Engineer: The target is epoxyqueuosine reductase QueH from the Terrabacteria group, possibly a single domain of it.

Target sequence: MKVLLHMCCGPCSTYPVQELMNEGVDIQGYFYNPNIHPIEEHTKRRENVEKFSKIKKIPVIYDDDFRQTEWEDMKDMGDARCLHCYSVRLENAAKLAAQKGCDAFSTTLLVSPYQKHDLIKELGEKYAAQYGTTFLYRDFRPGFRQGQQMAREMELYRQKYCGCILSLPI

Starting binder sequence: QPVPYDTDPDSPYQRKYRRLEARGFSEGEILSIMMAVDQLAYLIDPDNEDGLEALTDAQFDALVARVLARQ

Folding the sequences together gives this model.
């Protein structure tokens, strides 16, 4: 089974990658996070996914499309901005999975207790149906703390915010 | 069935969530604040294994104030 795994960051990838590898899944990583600002933070997270992927020996496709202006234009949209952040990443993951002939796609966003888990699941299933692929749903949240400890041991960069410059309440 | 993250209403996670909710923050705001505080908890104490769940109420409030001040 070949799965395209959307990767939001190094630390968030640790537990999901381990669990999928233990299931015998052939992982094709996909780093696509056009929401991350500024470009320096995007670069740091990309470099940490590179470090992680070399340690775990998984291939990763890097999509460096950076859309700062698009997110700045959504500054005052609140929850609609979060929906857009999830949608852009999950739609492109579903599209790429179908194009590459992967059996399914999933996302490391499912590991975080600080994400809208049910919404991510709904959007993943929606785009899987739209692009003729399968969303491999896993609730990775029970392994969140184990994943954070693995990231510490691997000396991965620890993000201080979700990546969108507008994600904090102001 | 997926297991919800920490369904115990008296857990440190749920108590901290409700502490922010009582201040009038929305779900999206609470999750963003808690994510930032969780990562800061790991950064300020290299022995911390449980992120924000290891914080006392005073420590949590101080980091929340720090997160909000960076706005």
């Amino acid at each position: 089974m070949k799965v395209l795994l959307h990767m939001c960051c190094g630390p968030c990838s640790t537990y999901p990658v381990q669990e999928l590898m233990n299931e015998g899944v052939d992982i094709q990583g996909y780093f696509y996070n056009p929401n991350i600002h500024p470009i320096e933070e995007h670069t740091k997270r990309r470099e940490n996914v590179e470090k992680f992927s070399k340690i775990k020996k998984i291939p990763v496709i890097y999509d460096d499309d950076f859309r700062q202006t698009e997110w700045e234009d959504m500054k005052d949209m609140g929850d609609a901005r979060c929906l857009h952040c999830y949608s852009v990443r999950l739609e492109n993951a579903a599209k790429l999975a179908a194009q590459k002939g992967c059996d399914a796609f999933s996302t490391t966003l499912l590991v975080s207790p600080y994400q809208k888990h049910d919404l991510i699941k709904e959007l993943g299933e929606k785009y899987a149906a739209q692009y003729g692929t399968t969303f491999l749903y896993r609730d990775f949240r029970p392994g969140f703390r184990q994943g954070q400890q693995m990231a510490r041991e691997m000396e991965l960069y620890r993000q201080k915010y979700c990546g969108c410059i507008l994600s904090l309440p102001i | 069935q997926p297991v919800p993250y920490d369904t115990d209403p008296d857990s440190p996670y749920q108590r901290k969530y409700r502490r922010l909710e009582a201040r009038g923050f929305s779900e999206g705001e609470i999750l963003s604040i808690m994510m930032a505080v969780d990562q800061l908890a790991y950064l300020i104490d290299p022995d911390n294994e449980d992120g924000l769940e290891a914080l006392t109420d005073a420590q949590f409030d101080a980091l929340v104030a720090r997160v909000l001040a960076r706005q």

Analyst: Every structure here is computed, as is every judgment of whether a swap raises, lowers or preserves binding; nothing is measured.

Engineer: Do V to W at position 3 and Q to T at position 39 strengthen the binder's predicted binding?

Analyst: No, predicted binding gets much weaker. In the parent sequence, loop residue V3 only grazes the target's R141, while Q39, on helix 2, hydrogen bonds to the target's Q148 and R158. Shorter threonine may fall short of those partners, but the variant has no reliable pose, and either swap could be responsible.

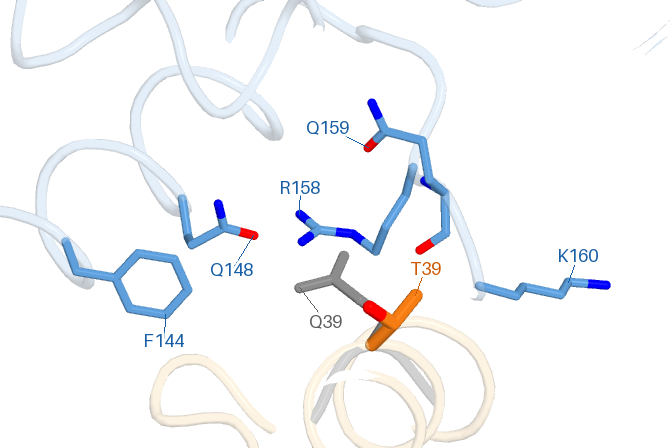
Q to T at position 39, overlaid on the parent's pose, with the old side chain gray, the new one orange and target residues, including Q148 and R158, blue. Each close-up shows one of several predicted models, with close polar atoms joined by dashes; the text follows the consensus of the predictions, so the two can differ.

Engineer: Does N to Y at position 48 reduce predicted affinity?

Analyst: Yes, it seems to decrease. The backbone of loop residue N48 hydrogen bonds to the target's R152, which tyrosine only brushes. The binder's Y42 also loses its bond to the target's R145, so the ring may unsettle the loop and its surroundings.

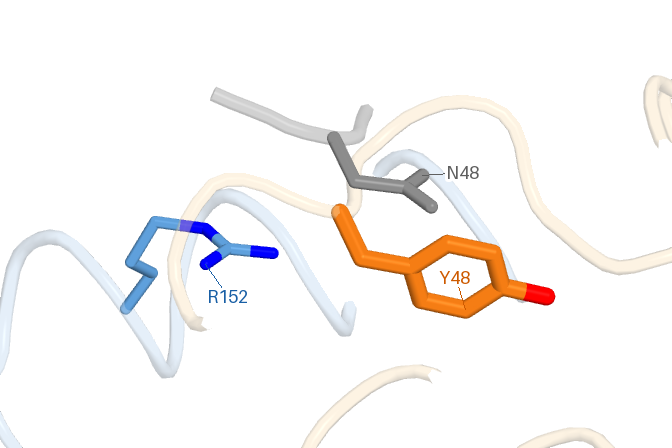
N to Y at position 48, with the target's R152.

Engineer: Is the variant with Y to E at position 5, Y to D at 42 and L to W at 43 an upgrade or a downgrade?

Analyst: A predicted downgrade. In the binder's opening loop, E5 keeps tyrosine's contact with the target's R141 but loses P113. On helix 2, D42 trades a hydrogen bond to the target's R145 for salt bridges to R152 and R158, and W43 retains K160 but loses R158. The pose also shifts, so the new charge pairs may not repay the lost packing.

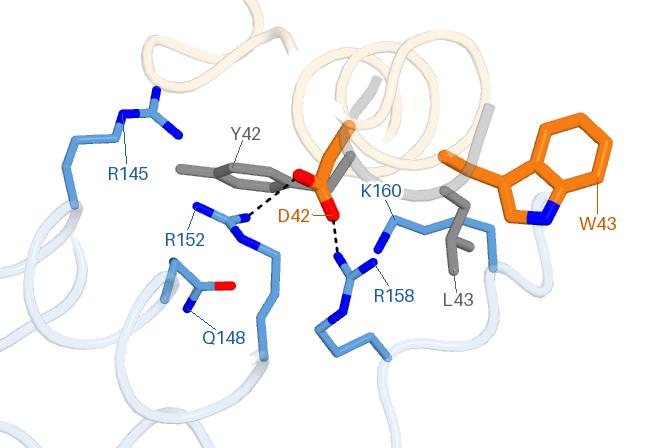
Y to D at position 42 and L to W at 43, with the target's R145, R152, R158 and K160.

Engineer: Does Y to K at position 42 strengthen modelled binding?

Analyst: No, it gets much weaker, and no dependable pose emerges. The binder's Y42 sits among the target's R145, Q148 and R158, with R152 nearby. Lysine would bring positive charge into that cluster of arginines, so repulsion is a likely cause.

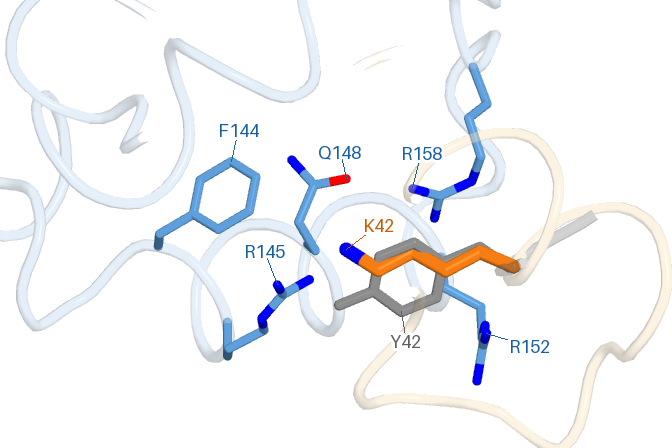
Y to K at position 42, overlaid on the parent's pose, with the target's R145, Q148, R152 and R158.

Engineer: Does D to W at position 38 lower predicted affinity?

Analyst: Yes, sharply, leaving the binder's placement uncertain. D38, on helix 2, lies against the target's Y114, hydrogen bonds to it and forms a salt bridge with R145. Bulky, neutral tryptophan presumably cannot replace a small acid serving both partners.

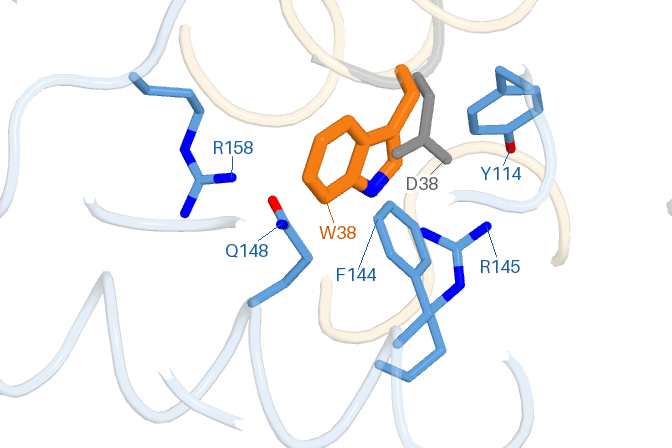
D to W at position 38, overlaid on the parent's pose, with the target's Y114, F144 and R145.

Engineer: Is M to E at position 35 a step up or down?

Analyst: A predicted step up, and it becomes the parent sequence. Like methionine, this helix 2 glutamate touches the target's Y114 and C162, though it gives up Y161. Elsewhere, the binder's F25 meets the target's P169, E27 meets K116, and S32 hydrogen bonds to S167. The benefit may come from those surrounding gains, since E35 shows no salt bridge.

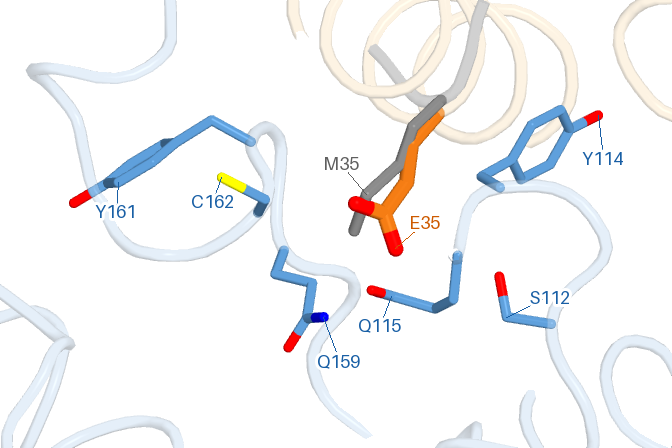
M to E at position 35, with the target's Y114, Y161 and C162.

Engineer: Do E to M at position 27, L to N at 52 and L to M at 68 tighten predicted binding?

Analyst: No, it weakens. M27, on helix 2, has little contact left with the target's K116, and M68, on helix 3, slips off P169. Loop residue N52 replaces leucine's packing against the target's Y114 with a hydrogen bond. The recently gained contacts of the binder's F25 and S32 disappear too, and the blame cannot be divided.

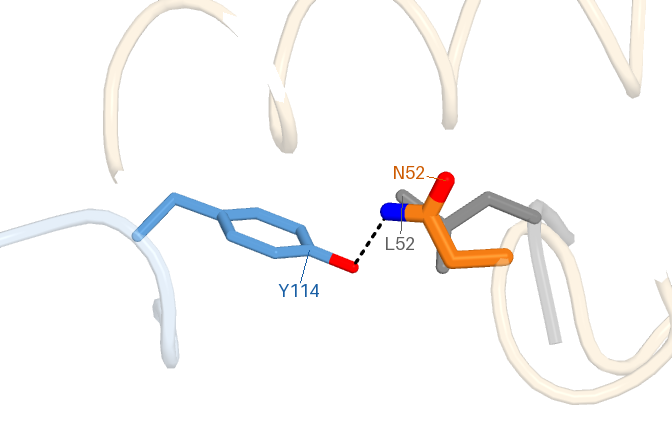
L to N at position 52, with the target's Y114.

Engineer: Does L to Q at position 43 reduce expected affinity?

Analyst: Yes, it seems to fall. The binder's L43 rests against the target's R158 and K160, whose long side chains offer nonpolar surface. Glutamine only skims K160, and contacts with the target's P169 and S167 are lost too. In this parent, leucine probably helps seat helix 2.

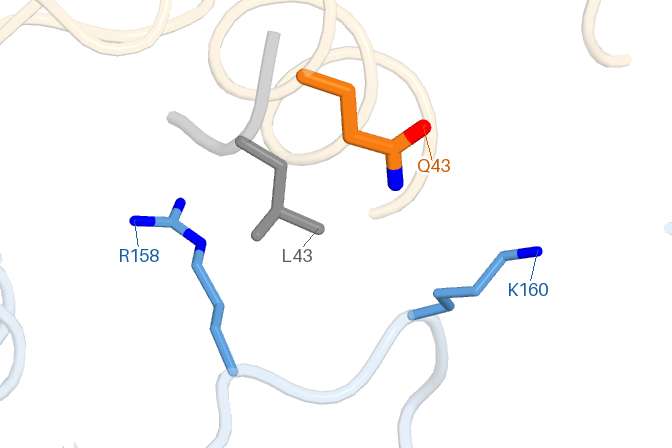
L to Q at position 43, with the target's R158 and K160.

Engineer: Upgrade or downgrade: Y to F at position 13, R to A at 18 and Q to N at 39?

Analyst: A computed downgrade. On helix 1, F13 still lies against the target's P113 and Y114, but lacks the hydroxyl that bonded to the P113 backbone. Position 18 has no lasting target contact either way. N39 loses the target's Q148, keeps R158 and adds bonds to the backbone of Q159 and K160. The missing hydroxyl is a plausible cost, though it is not isolated.

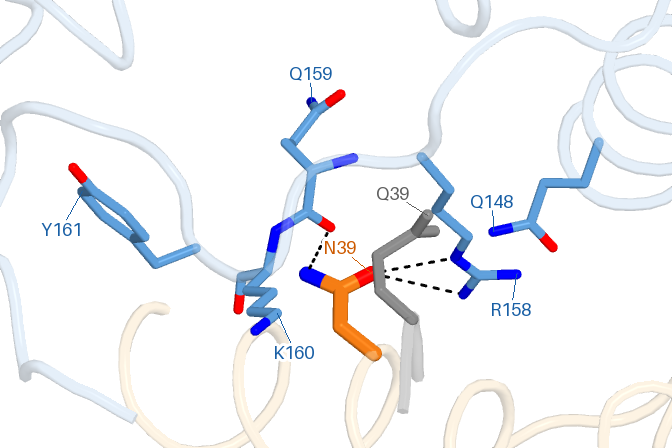
Q to N at position 39, with the target's Q148, R158, Q159 and K160.

Engineer: Do Y to F at position 5, S to L at 32 and D to Y at 38 strengthen predicted binding?

Analyst: No, it gets far weaker. F5 stays against the target's P113 and R141 but drops this parent's hydrogen bond to R145. L32, on helix 2, exchanges a bond to the target's S167 for contact with C164 and L168. Y38 reaches the target's F144 and R158, yet forfeits the Y114 hydrogen bond and R145 salt bridge. Added packing seems a poor substitute for these polar links.

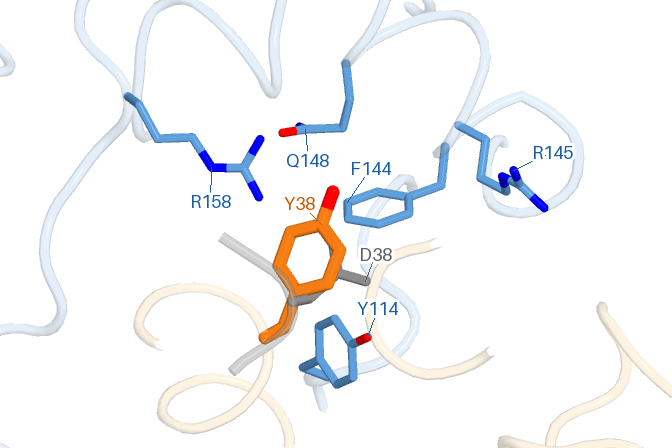
D to Y at position 38, with the target's Y114, F144, R145 and R158.

Engineer: Do V to N at position 3, Q to N at 39 and Y to M at 42 reduce modelled affinity?

Analyst: No, it seems to increase, and all three carry into the parent sequence. N3 hydrogen bonds to the target's D139 and touches P142, while the binder's Y5 gains a backbone bond to R141. N39 trades its predecessor's hydrogen bonds for contact with the target's K160, M42 only grazes R145 and Q148, and the binder's L43 leaves R158. A better anchored opening loop may outweigh those losses, but no single swap can claim the credit.

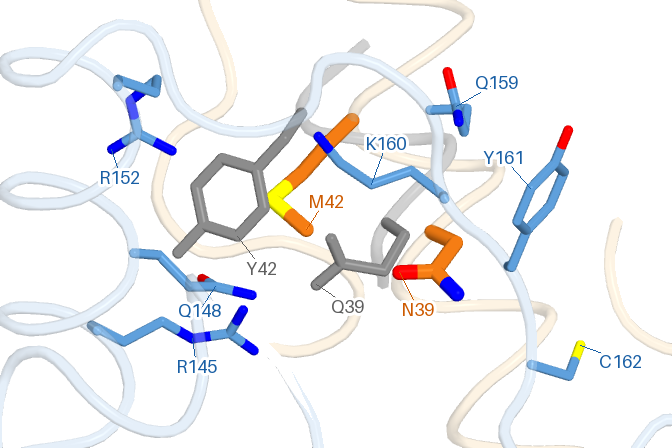
Y to M at position 42 and Q to N at 39, with the target's R145, Q148 and K160.

Engineer: Are Y to L at position 13, N to A at 39 and E to D at 53 an upgrade or a downgrade?

Analyst: A large predicted downgrade. L13 loses the target's P113 and hardly reaches Y114, while A39 loses K160. Loop residue D53 preserves the salt bridge to the target's R145. The pose moves and the opening loop's new bonds break, which suggests that the lost tyrosine, asparagine or both help position the binder.

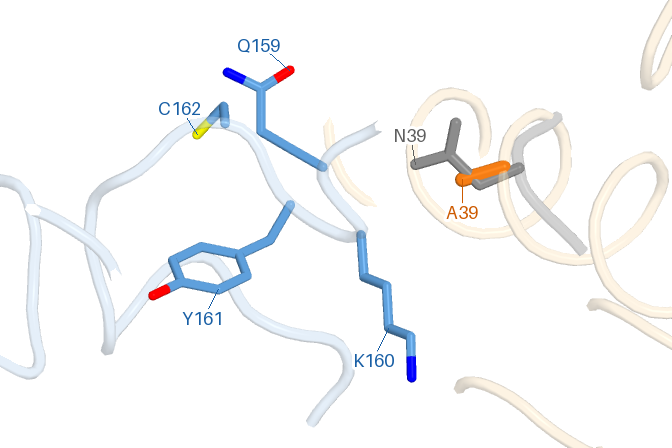
N to A at position 39, with the target's Q159 through C162.

Engineer: Do M to D at position 42 and Q to I at 71 improve expected binding?

Analyst: No, it gets weaker. D42 again forms salt bridges with the target's R152 and R158, while I71, at the binder's tip, loses glutamine's contact and hydrogen bond with the target's P169. Neither variant containing D42 comes out ahead, although both carry other swaps. Attractive charge pairs evidently guarantee no gain.

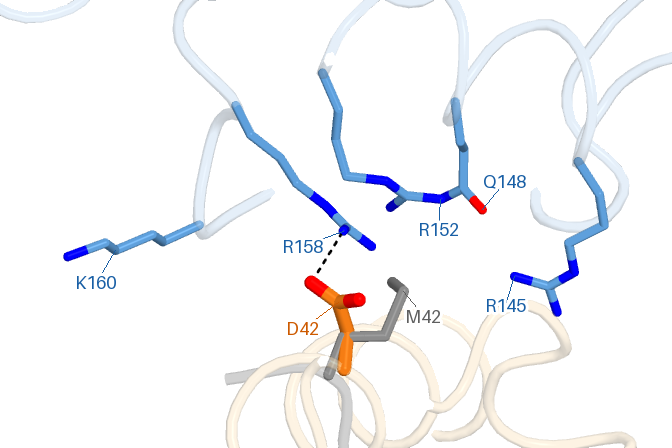
M to D at position 42, with the target's R145, R152 and R158.

Engineer: On the present parent, does L to Q at position 43 reduce predicted affinity?

Analyst: No, it seems steady, and the parent sequence stays. L43 no longer has a consistent target contact, and glutamine just brushes the target's K160. The swap that hurt earlier is probably harmless now because leucine has no packing left to lose.

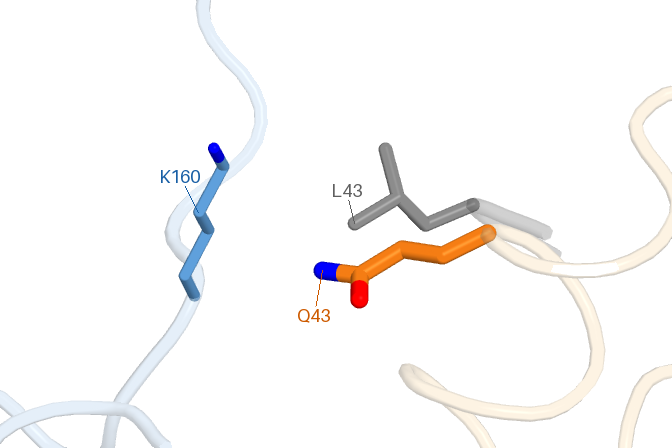
L to Q at position 43, with the target's K160.

Engineer: Is the variant with A to M at position 36, N to Y at 39 and L to Y at 52 a gain or a loss?

Analyst: A large predicted loss. M36, on helix 2, newly reaches the target's L168 and P169, Y39 still touches K160, and Y52 still touches Y114. These contacts do not explain the drop. All three side chains grow, so crowding is one possibility.

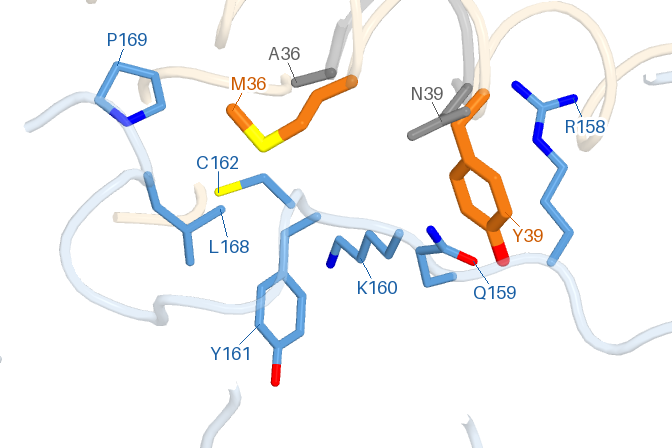
N to Y at position 39 and A to M at 36, with the target's K160, L168 and P169.

Engineer: Do E to R at position 27, E to D at 35 and L to F at 52 strengthen computed binding?

Analyst: No, it gets much weaker. R27 leaves the target's K116 and only skims Q115, perhaps because like charges repel. D35 and F52 both stay against the target's Y114, but the pose shifts. The shorter acid or the larger ring could also contribute.

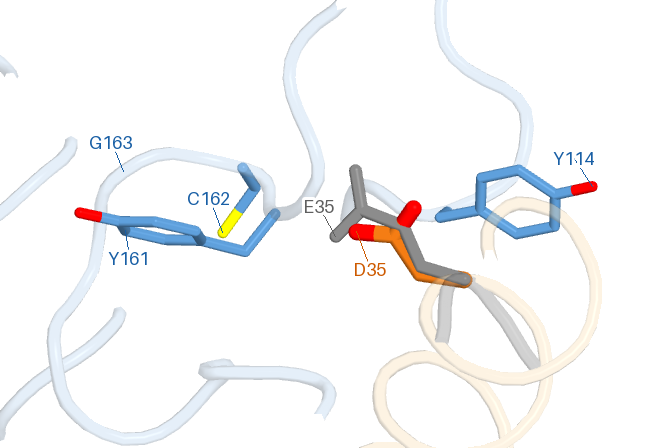
E to D at position 35, with the target's Y114, Y161 and C162.

Engineer: Do L to Q at position 43 and L to E at 52 reduce predicted affinity?

Analyst: No, it seems to rise, and both enter the parent sequence. Q43 again only grazes the target's K160 and makes little difference alone, which points to E52. Glutamate keeps leucine's packing against the target's Y114 and adds a hydrogen bond. Doing both may be the advantage, since the earlier N52 offers only the bond, and Y52 and F52 only packing.

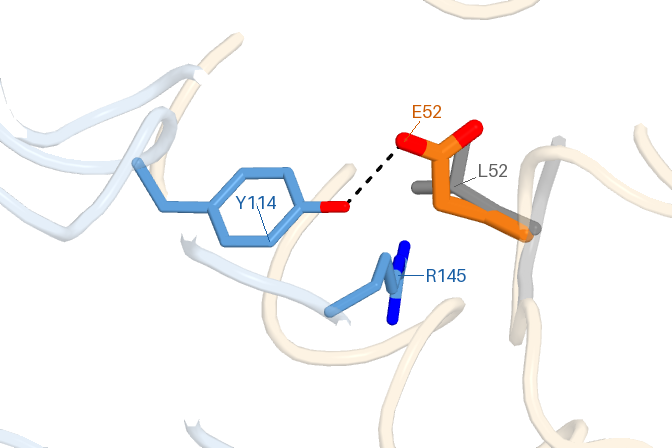
L to E at position 52, with the target's Y114 and R145.

Engineer: Is D to L at position 38 an upgrade or a downgrade?

Analyst: A large predicted downgrade. Leucine is close to aspartate in size and still touches the target's Y114, but the hydrogen bond and the R145 salt bridge vanish. That implicates the missing acidic group, consistent with the tryptophan and tyrosine variants.

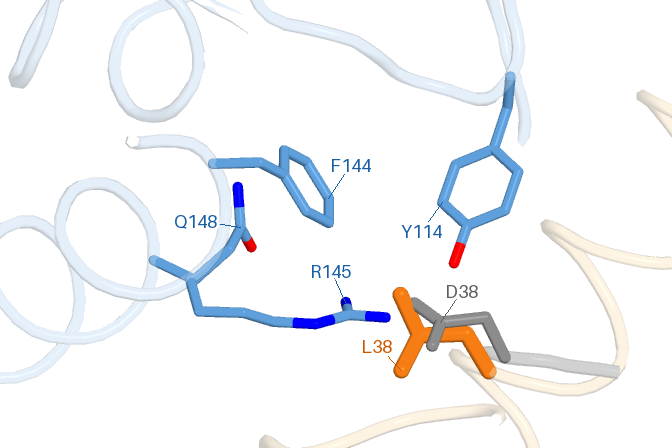
D to L at position 38, with the target's Y114 and R145.

Engineer: Which design is best overall?

Analyst: The one carrying N3, E35, N39, M42, Q43 and E52. It is predicted to bind far better than the start, with a confidently modelled interface.

Final binder sequence: QPNPYDTDPDSPYQRKYRRLEARGFSEGEILSIMEAVDNLAMQIDPDNEDGEEALTDAQFDALVARVLARQ

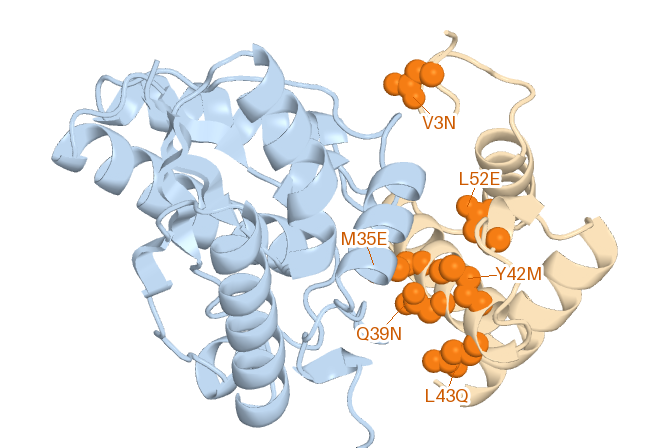
The final complex, with the target pale blue, the binder pale orange and side chains that differ from the start as orange spheres.

Engineer: What does this target want from a binder?

Analyst: The predictions favor surrounding the target's Y114 and pairing acids with its arginines. The binder's Y13, L31, M34 and E35 nestle against Y114, while D38 and E52 both touch it and hydrogen bond to it. The binder's D38 and E53 pair with the target's R145, and E49 with R152. Aspartate at 38 is the clearest requirement, and glutamate at 35 and 52 the best supported gains.

With less certainty, they favor tyrosines at binder positions 5 and 13 against the target's P113, and asparagines at 3 and 39 bonding to D139 and the K160 backbone. Position 43 tolerates glutamine once its packing is gone.

They disfavor hydrophobic or aromatic replacements at 38, lysine at 42 and tyrosine at 48. Rings at 39 or 52 and aspartate at 42 also look unpromising, though they appear only alongside other swaps.